The target is a thioesterase domain-containing protein from Aquisalinus.

Target sequence: MANSVPDLTPDALERIEKDIAGSGMSRWLNISATAENDGLSYRLGFAEGHIGNPVIRALHGGVISSFLESCARLELIARLSPGVHLRTTSVHTSYFRSSKAQDMLARISLQRVGRRFAFVEATGWQGEEDNVVARSAIGIRVIRSGEE

Starting antibody Fv, numbered sequentially along each chain: VH: QVQLQQSDAELVKPGASVKISCKASGYTFTSYFMHWAKQKPEQGLEWIGYIKPPEGTMKYNEKFKGKATLTADKSSSTAYMQLNSLTSEDSAVYFCKRVPFEHWGQGTTLTVSS VL: DIQMTQSPASLSVSVGETVTITCRASENIGRNLAWYQQKQGKSPQLLVYAATNLLDGVPSRFSGSGSGTQYSLKINSLQSEDFGSYYCQHPDSKSLTFGGGTRLEIK

Folding the sequences together gives this model.
């Protein structure tokens, strides 16, 4: 992690749970987060509506990309001051292998967190962590109340 | 609001076992680690071990292997620590603690007396 | 295992003085360090997380600093309610490693 990256707050998971509860997309994706030894991990809780390719029963690419983008935003919420507004400005998702009709796990790496912008990498896998399914590079505009 | 409510003080005889409970509320029990610590009178804090519900991933301080057994019940959001083969050296206050960082139980005083 | 060496073990000080408590880790812990205050008969209370972040509601006379292996808690203009014990703590994935504690007595 870069030295300028904000630390996780002690109430990080409570903030995340509150944000999820207020978002229809996050609830539809069945997103949850848990503490790990070195940070947080995120889970997409599989539901049949997440399938995009019914022949091979793979998750829709847009579901995966939306999940990774949502995790990037949640990670920033868990670290930044309350009341900050986050707006995604770019998402580039690389798909490394076909997903399966099961839960997906994700971790977030904050590449840069500046005053007005954050650059975030999200990695999604199924099964073992080195079995990477997708990775997203996500640009997020950070809008702070009373800033100028 | 997050609370960790521990069971009441225990007075037990040497050689007995005791089971201390830590009931969690106000947060998602399975999203955090639960750690346990020992504090003898006017002494520092000593780590015992942890459990991560629901899968029950756990680790013990080597000093407490065989002495302490950690369990958790997801349905009641309660973590437990059983202490076996009690001696006077086990007399202490025992804390549960949510990890990361914030929230401790109020402590459970164990007195082992003949 | 990571060891935390905390000093001093105790201090007897007057209200209004400035106190510094130090904590040395046996290896680089990357600012993953917390400071706790414990009043007699009570559970520890978090003051500082990630070495430097003051928990909301903690008086501004408290401050944490340090990096790598060396960390400090400073109390400016000590108040009577500040007496008690202080602990540094490294929340390792393998353990909760505590410093030996500093007992702060107020005359």
């Amino acid at each position: 992690m870069a030295n300028s990256v904000p630390d996780l707050t002690p109430d990080a998971l409570e903030r995340i749970e509150k944000d999820i509860a207020g978002s229809g997309m996050s609830r539809w994706l069945n997103i949850s987060a848990t503490a790990e030894n070195d940070g947080l991990s995120y889970r997409l809780g599989f539901a049949e509506g997440h399938i995009g390719n019914p022949v091979i029963r793979a998750l829709h690419g847009g579901v995966i990309s939306s999940f990774l983008e949502s995790c990037a935003r949640l990670e920033l919420i868990a670290r930044l001051s309350p009341g900050v507004h986050l707006r995604t400005t770019s998402v580039h998702t690389s798909y490394f292998r076909s997903s399966k009709a099961q839960d997906m796990l994700a971790r977030i790496s904050l590449q840069r967190v500046g005053r007005r912008f954050a650059f975030v990498e999200a990695t999604g896998w199924q099964g073992e962590e080195d079995n990477v399914v997708a990775r997203s590079a996500i640009g997020i505009r950070v809008i702070r109340s009373g800033e100028e | 609001q997050v609370q960790l409510q521990q069971s009441d003080a225990e007075l037990v005889k040497p050689g007995a076992s005791v089971k201390i409970s830590c009931k969690a509320s106000g947060y998602t029990f399975t999203s955090y680690f639960m750690h346990w610590a020992k504090q003898k009178p006017e002494q520092g804090l000593e780590w015992i071990g942890y459990i991560k519900p629901p899968e029950g991933t756990m680790k013990y301080n080597e000093k407490f292997k065989g002495k302490a057994t950690l369990t958790a019940d997801k349905s009641s959001s309660t973590a437990y620590m059983q202490l076996n083969s009690l001696t006077s050296e086990d007399s202490a206050v025992y804390f549960c603690k949510r990890v990361p960082f914030e929230h401790w139980g109020q402590g459970t005083t164990l007195t082992v007396s003949s | 295992d990571i060891q935390m060496t905390q000093s001093p073990a105790s201090l007897s000080v007057s209200v209004g003085e400035t106190v510094t408590i130090t904590c040395r880790a046996s290896e680089n812990i990357g600012r993953n360090l917390a400071w706790y205050q414990q009043k007699q008969g009570k559970s520890p209370q978090l003051l500082v997380y990630a070495a430097t972040n003051l928990l909301d509601g903690v008086p501004s006379r408290f401050s944490g600093s340090g990096s790598g292996t060396q960390y400090s808690l400073k109390i400016n203009s000590l108040q009577s309610e500040d007496f008690g014990s202080y602990y540094c703590q490294h929340p390792d994935s393998k353990s909760l490693t505590f410093g030996g504690g500093t007992r702060l007595e107020i005359k």

All structures and outcomes here are a structural model's predictions, plausible but untested by experiment.

Q: Round 1 makes VH Y27N, T28S, Y32H and F33Y. On the target, the old side chains respectively graze Glu14, hydrogen-bond to Glu17, contact Leu13 while hydrogen-bonding to Glu14, and rest against Ala35 and Glu36. What happens?

A: Predicted binding is greatly reduced, and the starting design remains the parent. The variant cannot be placed reliably, so lost hydrogen bonds to the target's glutamates are only a possible cause.

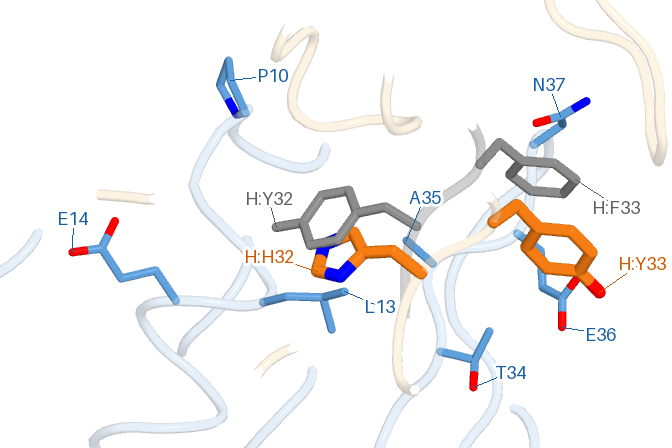
VH F33Y and Y32H near target Leu13, Glu14 and Glu36, with old side chains gray, new ones orange and target residues blue. These views use one predicted model apiece and draw its polar contacts as dashes; a bond that most other predictions lack is treated as absent in the text.

Q: VH Arg98 forms a salt bridge with target Glu14, and VL Ser93 lies against target Asn37. What follows from VH R98M with VL S93R?

A: The variant is predicted to bind worse and is dropped. In an altered pose, VH Met98 makes no lasting contact, while VL Arg93 pairs with target Asp38 and Glu129 but approaches the like-charged Arg107. The lost salt bridge and this repulsion may outweigh the gains.

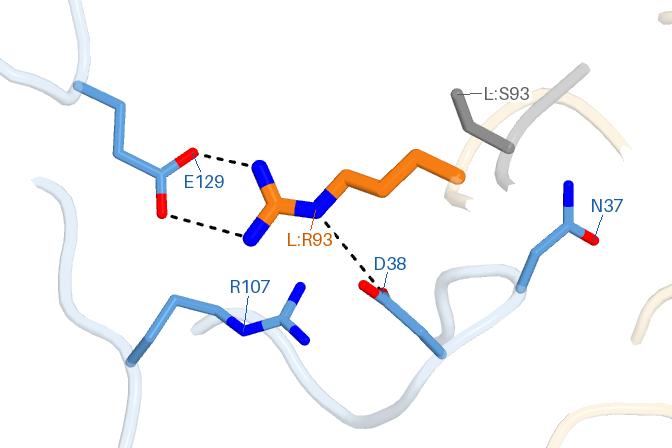
VL S93R near target Asp38, Arg107 and Glu129, with the parent laid onto the new pose.

Q: VH Val99 has no stable contact, and VH Pro100 rests on target Ala35. How do VH V99A and P100L fare?

A: Predicted binding is improved, and this becomes the parent. Both new residues meet target Ala35, and the leucine also reaches target Leu8. VH Phe33 gains a backbone hydrogen bond with target Ala35, though hydrogen bonds to target Thr34 disappear. The loop probably fits this nonpolar patch more closely.

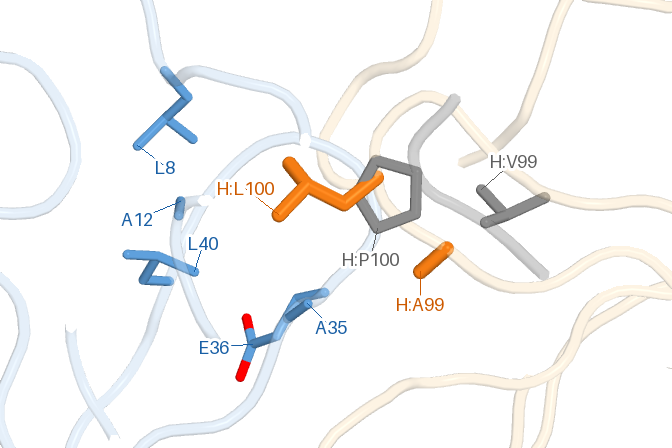
VH P100L and V99A beside target Leu8 and Ala35.

Q: Round 4 combines VH F33N, H35L and Y50H with VL S95L. VH Phe33 contacts target Thr34 and Glu36 and shares a backbone hydrogen bond with Ala35. Target Asn37 hydrogen-bonds to VH His35, meets VH Tyr50 and brushes VL Ser95. What is the result?

A: Predicted affinity is higher, and all four mutations carry forward. VH Asn33 keeps the backbone bond and adds a hydrogen bond to target Glu36, which also gains a salt bridge from VH Lys52. VH His50 takes over hydrogen bonding to target Asn37, while the new leucines make little contact. Polar partners seem to suit this polar stretch, though no mutation is tested alone.

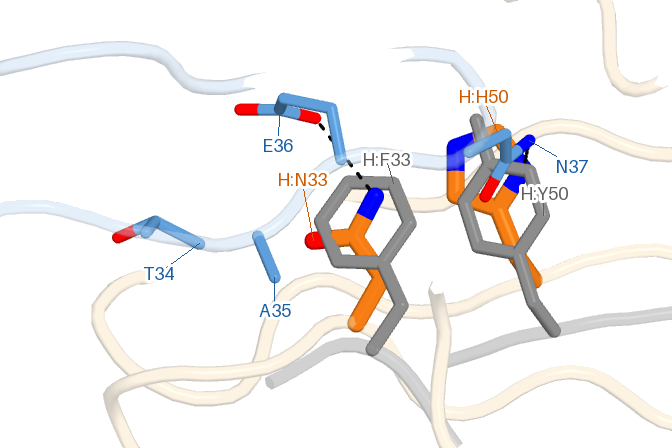
VH F33N and Y50H beside target Glu36 and Asn37.

Q: VH Leu100 now contacts target Ala35, Asp38 and Gly39, while VL Pro91 skims target Asn37 and Asp38. What do VH L100H and VL P91Y do?

A: Predicted binding is essentially unchanged, so the parent stays. VH His100 rests against target Leu8 and Ala35, and VL Tyr91 against target Asp38. VH Phe101 loses target Leu8 and Thr9, so gains and losses may cancel.

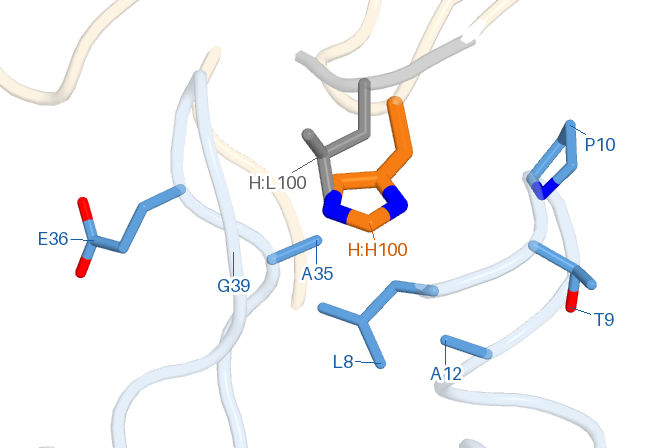
VH L100H among target Leu8, Ala35 and Gly39.

Q: Round 6 makes VH F101T and E102F with VL A50N and D92K. VH Phe101 covers target Leu8, Thr9 and Pro10, and VH Glu102 has no regular partner. VL Ala50 touches target Asp7, and VL Asp92 sits near the like-charged target Asp38. How does the variant compare?

A: It is predicted to bind far worse and is discarded. No dependable pose emerges to explain this, but threonine may be too small to replace the aromatic ring.

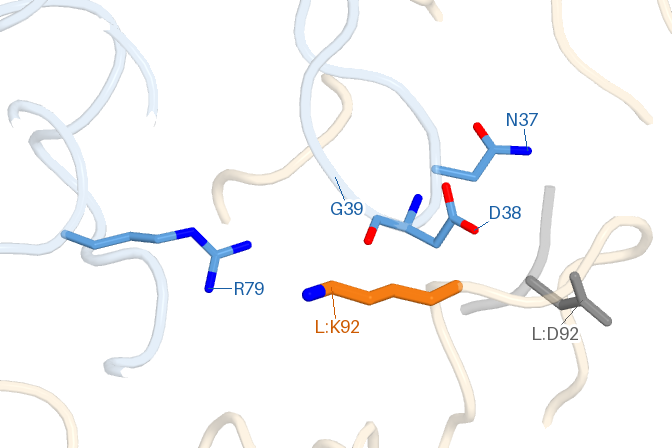
VL D92K near target Asn37 and Asp38, with the variant laid onto the parent's pose.

Q: VH Tyr32 lies against target Leu13 and Ala35, VH Asn33 hydrogen-bonds to target Ala35 and Glu36, and VL Asn53 to target Asp7. What comes of VH Y32F and N33L with VL N53H?

A: Predicted affinity is much lower, and the parent is kept. VH Phe32 and VL His53 preserve the old contacts, but VH Leu33 cannot hydrogen-bond to target Glu36. Leaving that carboxylate against a nonpolar side chain may be costly, as may the thinner packing by VH Leu100 and Phe101.

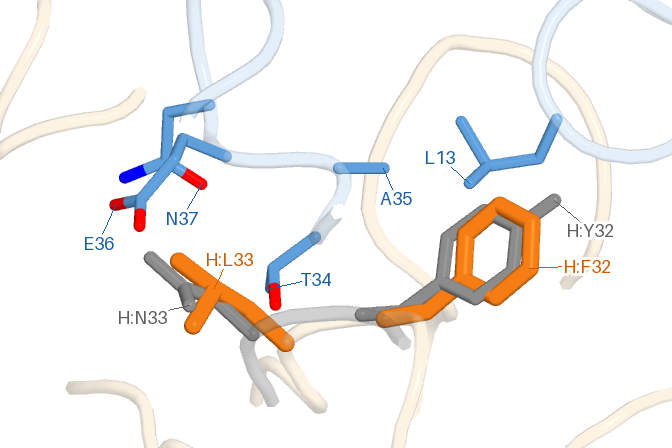
VH N33L and Y32F near target Leu13, Ala35 and Glu36.

Q: Round 8 brings VH N33H, A99P and L100P with VL D92T. On the target, the old residues respectively hydrogen-bond to Ala35 and Glu36, graze Ala35 through Asn37, contact Ala35, Asp38 and Gly39, and lie near Asp38. What is the effect?

A: The set is predicted to impair binding severely and is dropped. VH His33 still bonds to target Glu36 but loses the backbone bond with Ala35. VH Pro100 makes only glancing contact, and VH Lys52 loses its salt bridge. Adjacent prolines or the larger histidine may spoil the fit along the target strand.

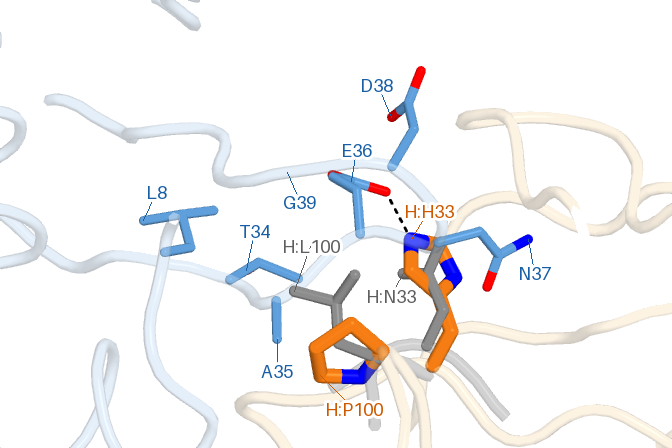
VH L100P and N33H along target Thr34 to Gly39.

Q: VH His50 hydrogen-bonds to target Asn37, VH Leu100 meets target Ala35, Asp38 and Gly39, and VH Phe101 spans target Leu8 to Pro10. What about VH H50R, L100I and F101Y?

A: Predicted binding is sharply reduced, leaving the parent in place. VH Arg50 only brushes target Asn37, VH Ile100 misses target Asp38, and VH Tyr101 retains just target Pro10. The lost hydrogen bond and sparser packing probably add up.

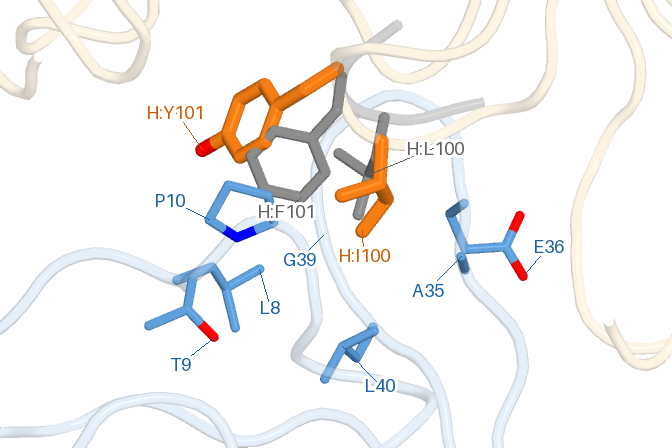
VH L100I and F101Y near target Leu8, Pro10 and Ala35.

Q: Round 10 makes VH Y32L and A99K with VL Y49V. VH Tyr32 contacts target Leu13 and Ala35, VH Ala99 grazes target Ala35 through Asn37, and the framework residue VL Tyr49 rests on target Pro10. What happens?

A: Predicted affinity is far lower, and the parent stands. Without a trustworthy pose the cause is uncertain, but two aromatic surfaces are gone and lysine may crowd the target strand.

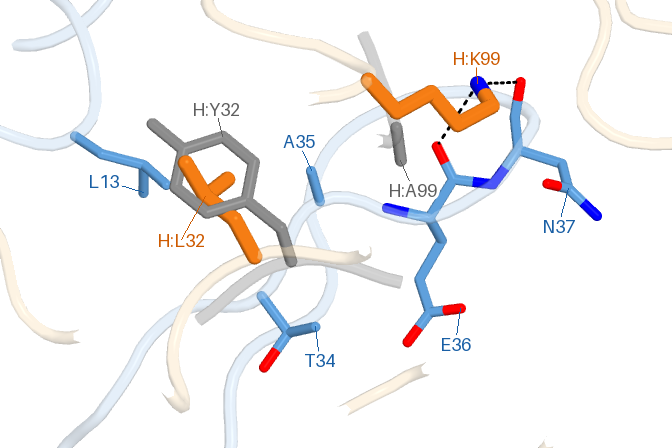
VH Y32L and A99K near target Leu13, Ala35 and Glu36.

Q: VH Ala99 and Leu100 adjoin target Ala35 and the residues just after it, while VL Asn53 hydrogen-bonds to target Asp7. How do VH A99F and L100W with VL N53R fare?

A: This variant is predicted to bind much worse and is set aside. Its placement is unreliable, though two large rings plausibly exceed the room available.

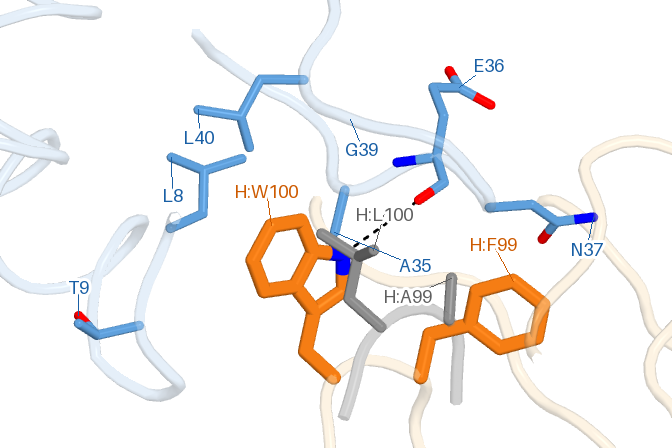
VH L100W and A99F among target Leu8, Ala35 and Gly39.

Q: Round 12 combines VH L100V and F101V with VL R31L and Y49M. On the target, the old residues respectively contact Ala35, Asp38 and Gly39, cover Leu8 to Pro10, form a salt bridge with Asp7, and touch Pro10. What results?

A: Predicted binding is greatly reduced, so nothing carries forward. Both valines still reach the target, but VL Leu31 trades the salt bridge for contact with target Ala2, and VL Met49 shifts to target Asp7. Losing the charge pair and the rings around target Pro10 is a likely explanation.

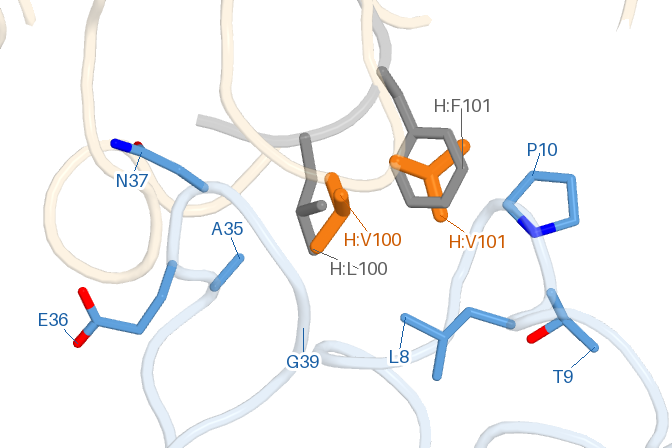
VH L100V and F101V beside target Leu8, Pro10 and Ala35.

Q: VH Phe101 and VL Tyr49 both meet target Pro10, and the backbone of VL Ser93 hydrogen-bonds to target Asp38. What follows from VH F101L with VL Y49I and S93L?

A: Together they are predicted to impair binding heavily, and the parent is retained. The model settles on no clear pose. Aliphatic side chains may be poor substitutes for flat rings against proline.

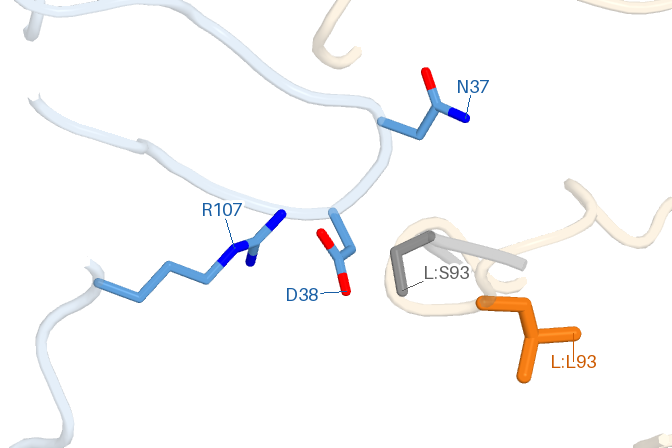
VL S93L near target Asn37, Asp38 and Arg107, with the variant laid onto the parent's pose.

Q: Round 14 makes VL G30S, R31K, P91L and L96Q. VL Gly30 has no stable contact, VL Arg31 pairs with target Asp7, and VL Pro91 and Leu96 lightly touch the target loop around Asn37. What changes?

A: Predicted affinity is about the same, and the parent stays. VL Lys31 preserves the salt bridge, while VL Leu91 and Gln96 sit more fully against the target loop. VH Leu100 loses target Asp38 and Gly39, perhaps offsetting that gain.

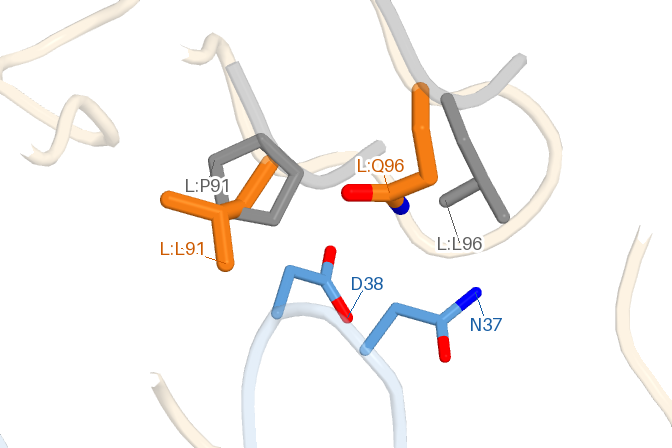
VL P91L and L96Q beside target Asn37 and Asp38.

Q: VH Tyr32 contacts target Leu13 and Ala35, VH Phe101 covers target Leu8 to Pro10, and VL Asn32 grazes target Asp38. What do VH Y32R and F101W with VL N32K do?

A: They are predicted to improve binding, giving a new parent. VH Arg32 keeps the old packing while adding a salt bridge to target Glu14 and a hydrogen bond to the target Pro10 backbone. VH Trp101 rests on that proline and hydrogen-bonds to the target Leu8 backbone. VL Lys32 forms a salt bridge with target Asp38. Complementary charges and a ring that donates a hydrogen bond may all contribute.

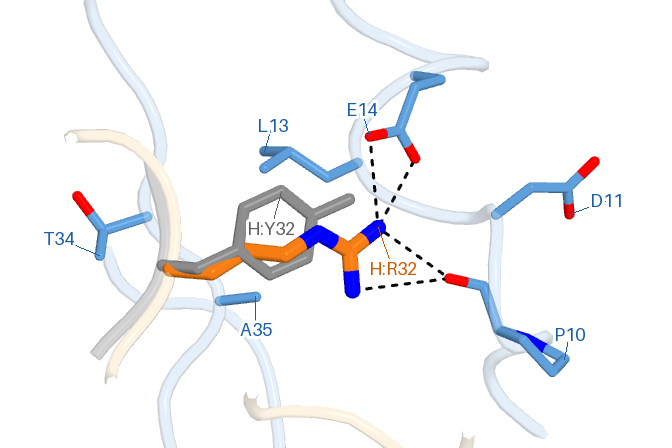
VH Y32R near target Pro10, Leu13 and Glu14.

Q: Round 16 makes VH R32Y and L35H with VL S93R. VH Arg32 has the contacts just described, VH Leu35 lies against target Asn37, and VL Ser93 skims target Asn37, Asp38 and Arg107. How does the variant compare?

A: Predicted binding is roughly unchanged, and the parent is kept. VH Tyr32 hydrogen-bonds to target Glu14, and VH His35 to target Asn37. VL Arg93 pairs with target Glu129 but nears the like-charged Arg107. These bonds may compensate for losing VH Arg32, or tyrosine may serve equally well there.

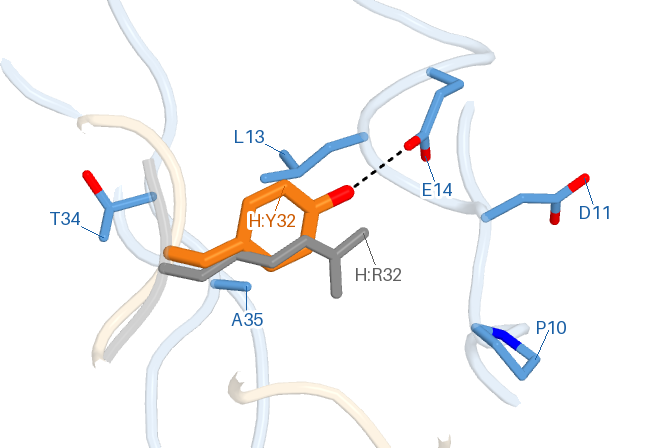
VH R32Y near target Leu13, Glu14 and Ala35.

Q: VH Trp101 and Glu102 contact target Pro10, with the tryptophan also hydrogen-bonding to target Leu8. VL Pro91 and Leu96 meet target Asp38 and Asn37, respectively. What comes of VH W101F and E102I with VL P91A and L96A?

A: Predicted affinity is much lower, and the variant is dropped. No reliable pose shows why. Phenylalanine served at VH 101 in earlier parents, which casts suspicion on the other mutations or the combination.

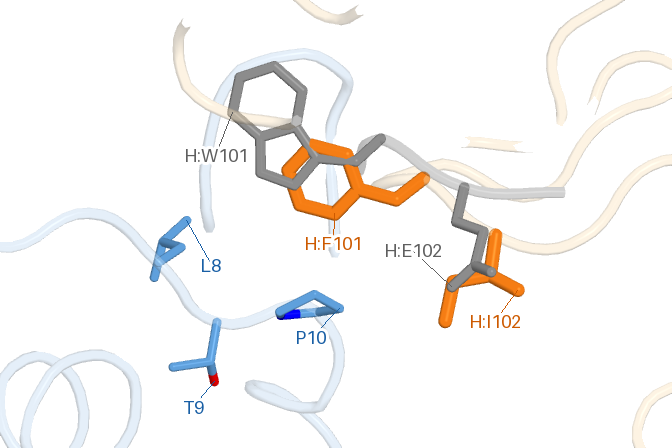
VH W101F and E102I beside target Leu8, Thr9 and Pro10.

The best design comes from round 15 and is predicted to bind far better than the start. It carries VH Y32R, F33N, H35L, Y50H, V99A, P100L and F101W, plus VL N32K and S95L.

Final sequence: VH: QVQLQQSDAELVKPGASVKISCKASGYTFTSRNMLWAKQKPEQGLEWIGHIKPPEGTMKYNEKFKGKATLTADKSSSTAYMQLNSLTSEDSAVYFCKRALWEHWGQGTTLTVSS VL: DIQMTQSPASLSVSVGETVTITCRASENIGRKLAWYQQKQGKSPQLLVYAATNLLDGVPSRFSGSGSGTQYSLKINSLQSEDFGSYYCQHPDSKLLTFGGGTRLEIK

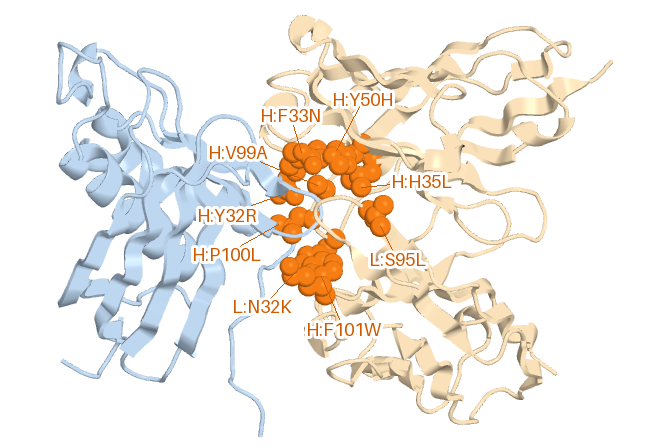
The final complex, with the target pale blue, the binder pale orange and side chains that differ from the start as orange spheres.

The predictions favor a binder whose VH 31 and 33 backbones hydrogen-bond to target Ala35, with polar partners for target Glu36 and Asn37 at VH Asn33, His50 and Lys52. They favor a small residue at VH 99, a medium one such as leucine at VH 100, and aromatic rings against target Pro10 at VH 101 and VL 49. Positive side chains suit the target's acids: arginine or lysine at VL 31 for Asp7, lysine at VL 32 for Asp38, and arginine at VH 32 for Glu14, where a hydrogen-bonding tyrosine may also serve.

Because mutations came in groups, the warnings are inferences too. The predictions argue against removing the rings around target Pro10, putting bulky residues at VH 99 or prolines at both VH 99 and 100, and replacing VH Asn33, VH Arg98 or VL Arg31 with nonpolar side chains.